# A nanobody against the helical face of a MarR family regulator

An arginine projected from one helix of the target, a MarR family transcriptional regulator, and met the starting nanobody in two ways: by packing against a tyrosine and by pairing with an aspartate.

Target sequence: MPTAEPTPPLPPTSAEAPLNADEAPLLPDDAPLNTVDALVQLSFLVQGVLTATGAAHDLSVIQLRLLGVLRDRQAGMLELGRHLGLDKSSMTGLVGRAEKRGLVRRSPSPHDGRAVLVSLTEEGRRLAEEGAEEITRRLTQATAHLGAEGRAELTRLVGTVLRRVGG

Starting nanobody: EVQLVESGGGVVQPGGSLRLSCAASGFIIEHYLMSWVRQAPGKGPEWVSSIGGSSGRTMYADSVKGRFTISRDNSKNTLYLQMNSLRPEDTALYYCAKDRFFTDEPIRSSQGTLVTVSS

Here is the predicted structure of the unmutated complex.
Amino acid sequence: MPTAEPTPPLPPTSAEAPLNADEAPLLPDDAPLNTVDALVQLSFLVQGVLTATGAAHDLSVIQLRLLGVLRDRQAGMLELGRHLGLDKSSMTGLVGRAEKRGLVRRSPSPHDGRAVLVSLTEEGRRLAEEGAEEITRRLTQATAHLGAEGRAELTRLVGTVLRRVGG
Amino acid sequence: EVQLVESGGGVVQPGGSLRLSCAASGFIIEHYLMSWVRQAPGKGPEWVSSIGGSSGRTMYADSVKGRFTISRDNSKNTLYLQMNSLRPEDTALYYCAKDRFFTDEPIRSSQGTLVTVSS
Repeated sequence: MPTAEPTPPLPPTSAEAPLNADEAPLLPDDAPLNTVDALVQLSFLVQGVLTATGAAHDLSVIQLRLLGVLRDRQAGMLELGRHLGLDKSSMTGLVGRAEKRGLVRRSPSPHDGRAVLVSLTEEGRRLAEEGAEEITRRLTQATAHLGAEGRAELTRLVGTVLRRVGG
Repeated sequence: EVQLVESGGGVVQPGGSLRLSCAASGFIIEHYLMSWVRQAPGKGPEWVSSIGGSSGRTMYADSVKGRFTISRDNSKNTLYLQMNSLRPEDTALYYCAKDRFFTDEPIRSSQGTLVTVSS
């Protein structure tokens, strides 16, 4: 009768601790990464930072993005949907939840009485600002071991990629 | 329209000082994380310093800690970088940046202000 070896427990998820350079290794093993795998793994790291930043304030990443878009404007639902990649029904839900939290407010459009404009409250602005500071801290720490030259080279290469799609 | 206009660069000897300014329009700098970034010839952009929105908390790259001071004047909507004890490796085009962490909108390019530190 085979004895089942106990499966080791999964390590605690990073949901309990913020993802940052102090706590998480980027790569599991010594296997080399190709460029495609490296980009995908980097995107998971960055998304983890954004998720943890939001979770510290009981916000999803899309809620943080809503607040960020509104720092520059009052905006209607259609415009916000274009910025966030959401249809009208999803936008209505997102804005409604943010309004219930006291982070945004709705007002009638002065140019179209059927349209609604969305704007930040003082608290919504404060959370967007705190999120930006936290993202800066966490990503600076996650890249600190590269040194200034390594970070500058990373920034140059990423900038080249972002300016061109394909090529 | 968002616009950032840098000034205050120039040629200075090692050990000298300069104060850079970044006049902002089209948004209120107190509401954003604002940064100074520099780019030396042939190098990628290097983050130098940031100041938090309402918090006013500052952050510095290790290479400039103790020598540079970021500040702002909210009544003039202007960001500053006081640079002391300048070194040849501080030679770069300096520009300010508004954070883009939550939006994908492009930021209008600015000219920056050139700092040259040479004997």

That residue, target Arg71, lay near a largely nonpolar patch around Gly68, Ala132 and Ile135, bordered by the acidic Glu129 and Glu133. All structures and binding effects described here were computed, and none was measured. Each variant carried swaps in the binder and was compared with the reference, the best design up to that point.

## 1. Position 32

Introducing Tyr32 to His left predicted affinity about unchanged, and the swap was not kept. Like tyrosine, histidine packed against target Arg71 and hydrogen-bonded to Asp72, suggesting that either polar ring could serve. Packing against Asp72 was lost, while binder Asp104 gained contact with target His83.

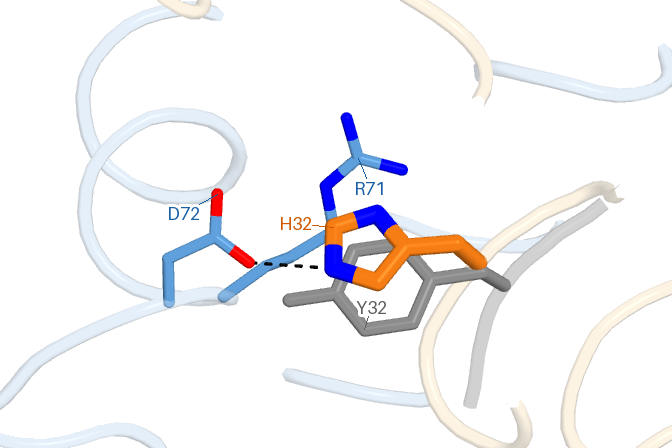
Tyr32 to His beside target Arg71 and Asp72, with the old side chain gray, the new one orange and target residues blue. Here and below, any dashes link polar atoms that lie close in one sampled model; the text goes by what most predictions agree on, which may be fewer bonds.

## 2. Positions 33, 99 and 102

With Leu33 to Ile, Asp99 to Ser and Phe102 to Glu, predicted affinity was far lower. Leu33 had rested on target Ala132 and Glu133, Asp99 had formed the salt bridge with Arg71, and Phe102 had covered the nonpolar patch. No reliable pose emerged, and no single swap could be blamed.

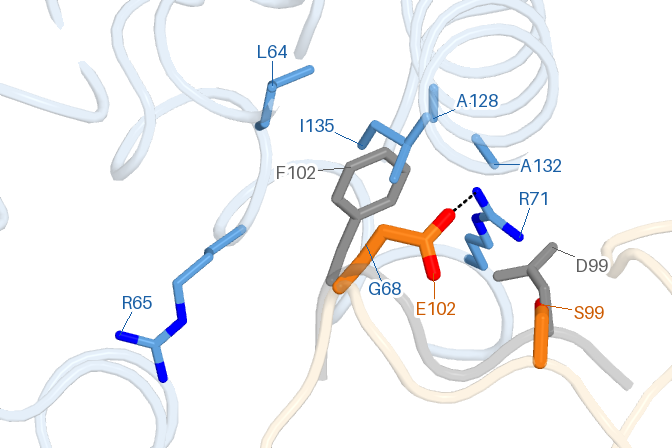
Phe102 to Glu and Asp99 to Ser, with target Gly68, Arg71, Ala132 and Ile135.

## 3. Position 102

Phe102 to Thr, placed in the reference, shifted modelled binding unfavorably. The ring had reached from target Leu64, Arg65 and Gly68 across to Gly131, Ala132 and Ile135. Threonine only grazed Gly68 and Val69, probably leaving nonpolar surface uncovered.

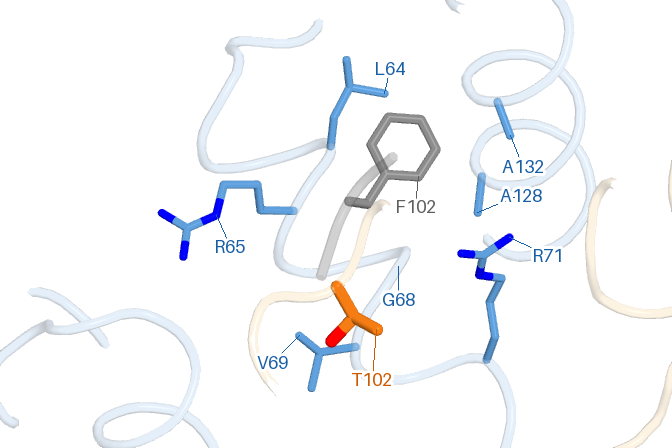
Phe102 to Thr, with target Leu64, Arg65, Gly68 and Val69.

## 4. Positions 33, 52 and 103

The binder bearing Leu33 to Phe, Gly52 to Asp and Thr103 to Ser was predicted to underperform the reference greatly, and could not be placed with confidence. Leu33 and Gly52 had both adjoined target Glu133, while Thr103 had brushed target Val69. Added bulk or negative charge near that glutamate may have been responsible.

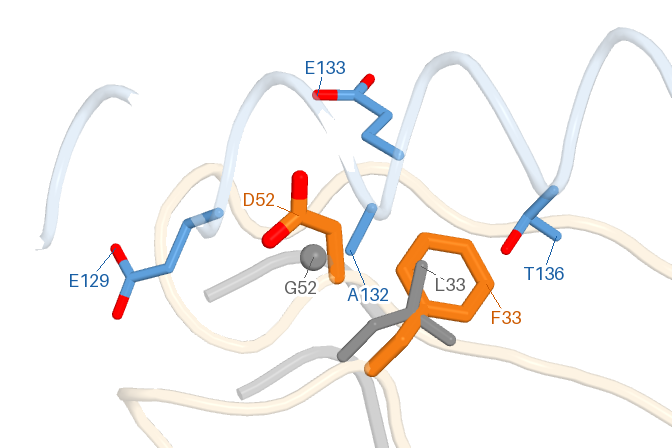
Leu33 to Phe and Gly52 to Asp, with target Glu129, Ala132 and Glu133.

## 5. Positions 33 and 101

After Leu33 to Ala and Phe101 to Pro, computed affinity worsened sharply. Both original side chains had leaned on target Ala132, and Phe101 also on Ile135. Lost hydrophobic packing or a backbone constrained by proline were plausible causes, but there was no dependable pose to distinguish them.

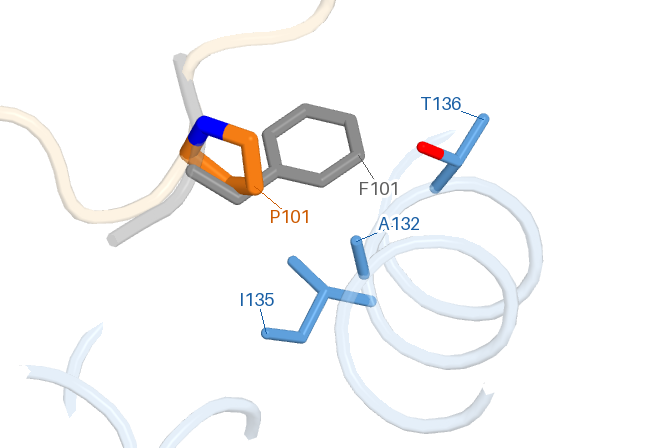
Phe101 to Pro, with target Ala132, Ile135 and Thr136.

## 6. Position 33

Leu33 to Lys made the nanobody a much weaker predicted binder, with no settled pose. Although target Glu133 offered an opposite charge, leucine had been packing against it and Ala132. The position probably favored a nonpolar fit, since burying a charge is costly.

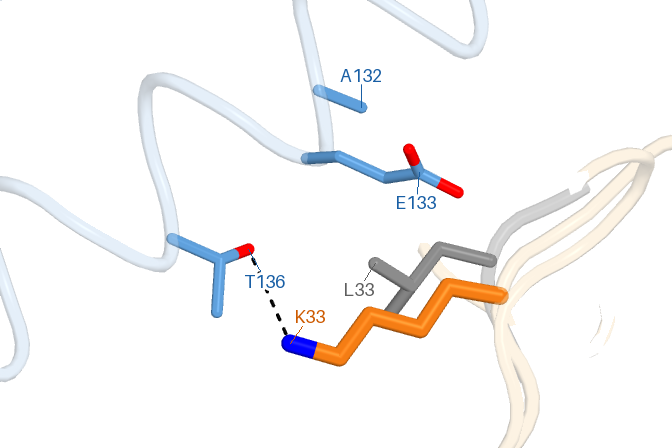
Leu33 to Lys, with target Ala132, Glu133 and Thr136.

## 7. Positions 32, 59 and 102

Introducing Tyr32 to Leu, Met59 to Ile and Phe102 to Val left expected affinity about the same, so the reference stood. Leu32 kept the packing but lost the hydrogen bond to target Asp72, Ile59 scarcely reached target Thr136, and Val102 covered only target Arg65 and Gly68. Binder His31 moved its hydrogen bond from target Arg125 to Glu129. The contacts did not explain why these losses were tolerated.

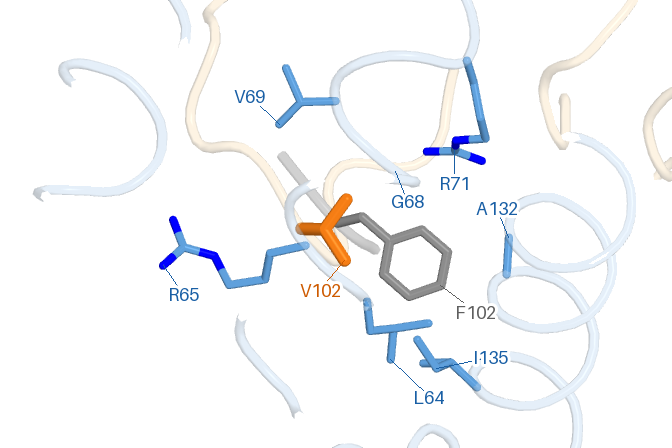
Phe102 to Val, with target Arg65, Gly68, Ala132 and Ile135.

## 8. Position 102

For Phe102 to His, predicted affinity was lower than the reference's. Histidine still met target Leu64, Arg65, Gly68 and Ile135, but no longer Gly131 or Ala132. Its more polar ring probably suited this patch less well.

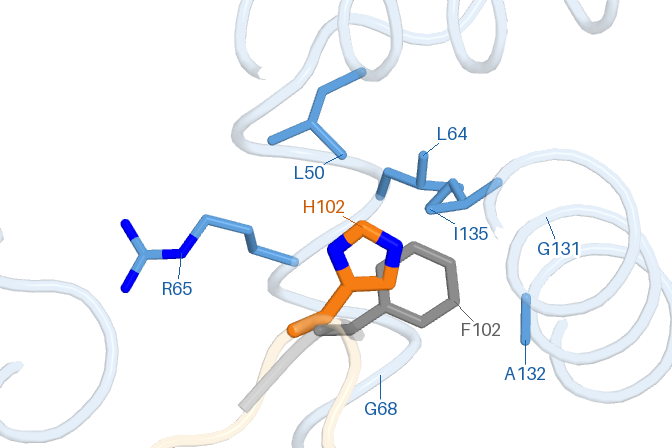
Phe102 to His, with target Leu64, Gly68, Gly131 and Ala132.

## 9. Positions 53, 55 and 105

The binder bearing Gly53 to Arg, Ser55 to Phe and Glu105 to Tyr fell far short of the reference in predicted binding. Ser55 had hydrogen-bonded to target Glu133, and Glu105 had formed a salt bridge with target Arg73. Their aromatic replacements lacked the chemistry to reproduce those links, though without a trustworthy pose the cause remained open.

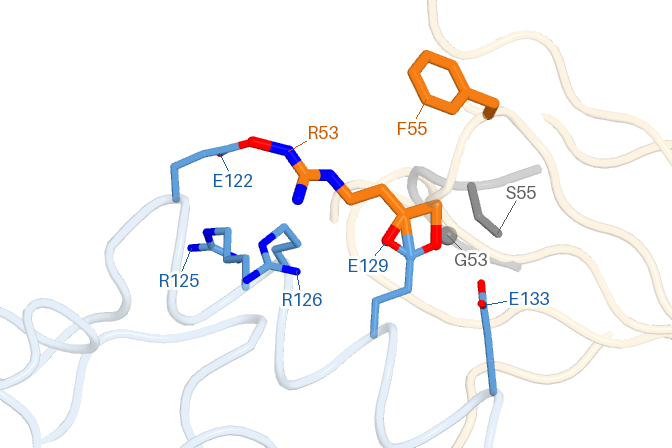
Gly53 to Arg and Ser55 to Phe, with target Arg125, Glu129 and Glu133.

## 10. Positions 28 and 53

With Ile28 to Asn and Gly53 to Ala, computed affinity improved, and this variant became the reference. Ile28 had made no lasting contact, whereas Asn28 formed a backbone hydrogen bond to target Asp72. Alanine's methyl group turned a glancing touch on target Glu129 into packing. Binder His31, Leu33 and Phe102 also gained contacts with target Glu129, Thr136 and Arg71, respectively. Either swap, or both, could have produced the gain.

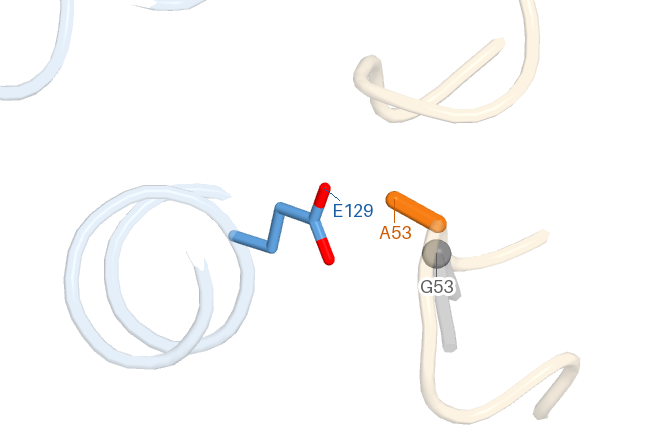
Gly53 to Ala, with target Glu129.

## 11. Positions 55 and 102

Ser55 to Phe together with Phe102 to Glu left a far weaker predicted binder that could not be reliably positioned. One swap removed the hydroxyl bonded to target Glu133, and the other put a charge where a ring had covered the nonpolar patch. Both were plausible liabilities.

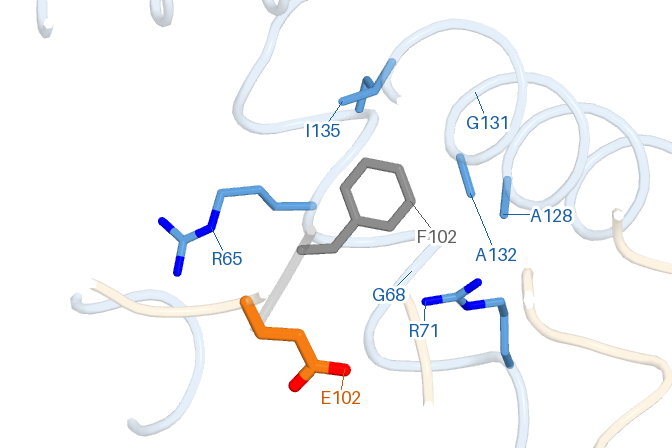
Phe102 to Glu, laid onto the earlier design's pose, with target Gly68, Ala132 and Ile135.

## 12. Position 101

Introducing Phe101 to Leu increased predicted affinity, and the swap was carried forward. Leucine kept the packing on target Ala132 and Ile135 but gave up Thr136. Binder Leu33 also lost contact with target Ala132, and binder Met59 with Thr136. The smaller hydrophobic side chain may have fitted more comfortably, but the contacts alone did not explain the gain.

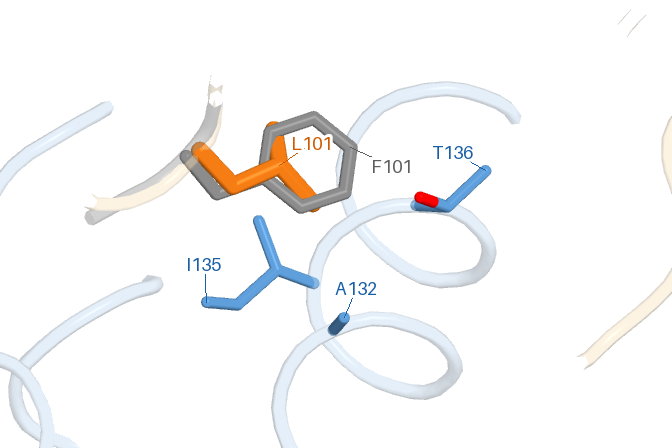
Phe101 to Leu, with target Ala132, Ile135 and Thr136.

## 13. Positions 31, 99 and 102

For His31 to Arg, Asp99 to Glu and Phe102 to Gly, modelled affinity was far lower, and no convincing pose was found. His31 had lain against target Arg125, where another arginine might be repelled. Glutamate lengthened the side chain that had paired with target Arg71, and glycine left none to cover the nonpolar patch. Any of these could have contributed.

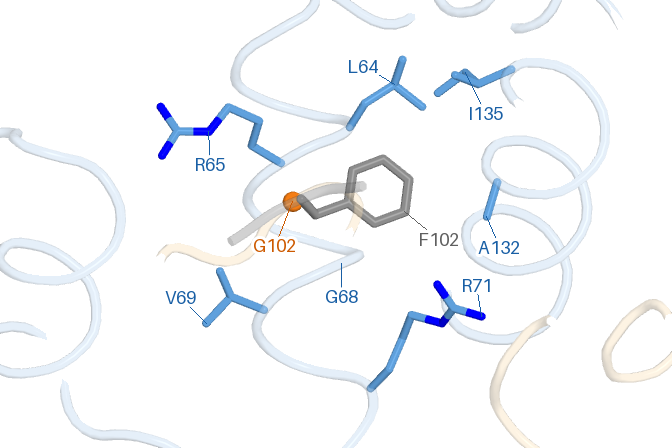
Phe102 to Gly, with target Leu64, Gly68, Arg71 and Ile135.

## 14. Positions 29, 32 and 54

Ile29 to Phe, Tyr32 to His and Ser54 to Arg, placed in the reference, shifted predicted binding favorably, and all were kept. Where Ser54 had hydrogen-bonded to target Glu129, Arg54 formed salt bridges with both Glu122 and Glu129. His32 added hydrogen bonds to the packing that tyrosine had made on target Arg71 and Asp72, and binder Asn28 and His31 also engaged Arg71. Position 29 made no steady contact before or after. Charge pairing was a plausible source of the gain, especially as His32 had been neutral in the starting design, but Arg54 was never tested alone.

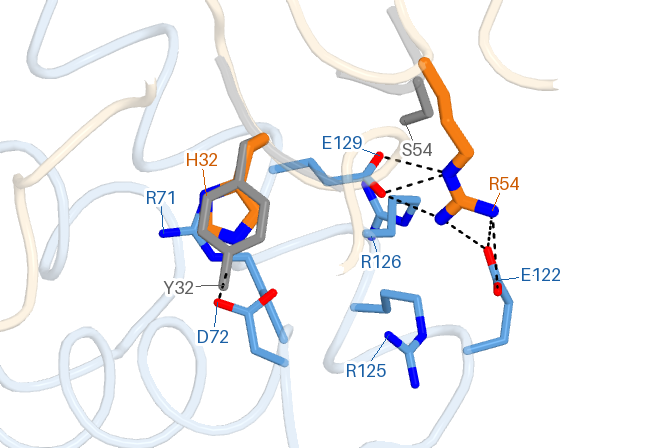
Tyr32 to His and Ser54 to Arg, with target Arg71, Asp72, Glu122 and Glu129.

## 15. Positions 55 and 59

The binder bearing Ser55 to His and Met59 to Trp was predicted to underperform the reference. His55 lost serine's hydrogen bond to target Glu133, and Trp59 lay on that glutamate instead of on Thr136 and Arg137. Among other losses, binder Arg54 parted from target Glu122 and binder Trp47 from target Thr140, suggesting that the larger side chains disturbed the surrounding fit.

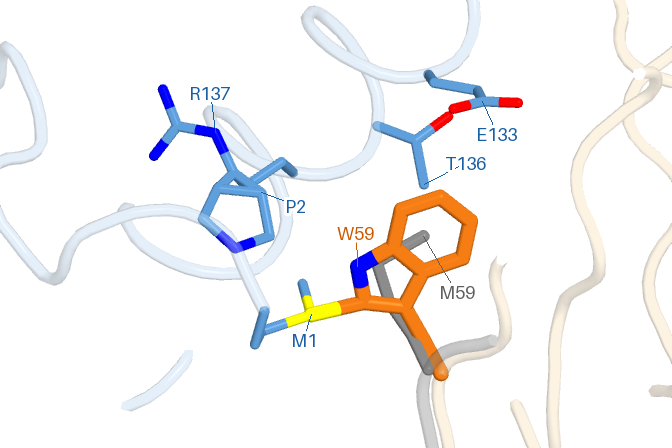
Met59 to Trp, with target Glu133, Thr136 and Arg137.

## What the target wanted from a binder

Variant 14 was the best design, with far better predicted binding than the start and a confidently modelled interface. It carried Ile28 to Asn, Ile29 to Phe, Tyr32 to His, Gly53 to Ala, Ser54 to Arg and Phe101 to Leu.

Final nanobody: EVQLVESGGGVVQPGGSLRLSCAASGFNFEHHLMSWVRQAPGKGPEWVSSIGARSGRTMYADSVKGRFTISRDNSKNTLYLQMNSLRPEDTALYYCAKDRLFTDEPIRSSQGTLVTVSS

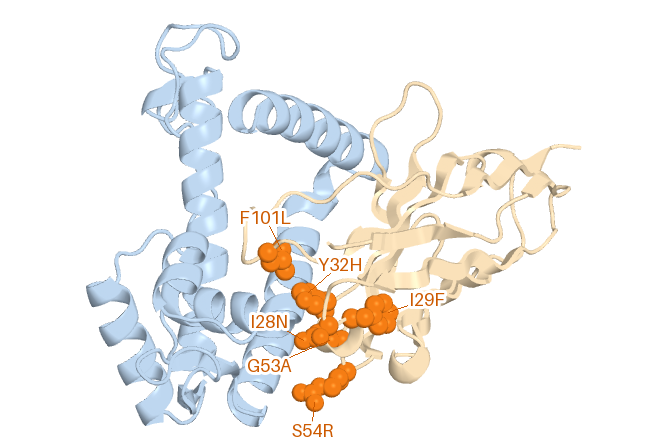
The final complex, with the target pale blue, the binder pale orange and side chains that differ from the start as orange spheres.

The predictions favored a hydrophobic center on the binder: Leu33 against target Glu133 and Thr136, Leu101 on Ala132 and Ile135, and Phe102 over Gly68 and its neighbors. Valine at 102 was tolerated alongside other swaps.

Around that center they favored complementary polar groups. Binder Asn28, His31 and His32 hydrogen-bonded along target Arg71 and Asp72, while binder Asp99 and Glu105 paired with target Arg71 and Arg73. The target's acidic stretch of Glu122, Glu129 and Glu133 was met by a small Ala53, the hydroxyl of Ser55 and the positive charges of Arg54 and Arg57.

The predictions disfavored lysine at binder position 33 and polar side chains at 102. Other replacements of Leu33 or Asp99, glutamate or glycine at 102, and rings at 55 also appeared only in poorer variants, though always in company with other swaps.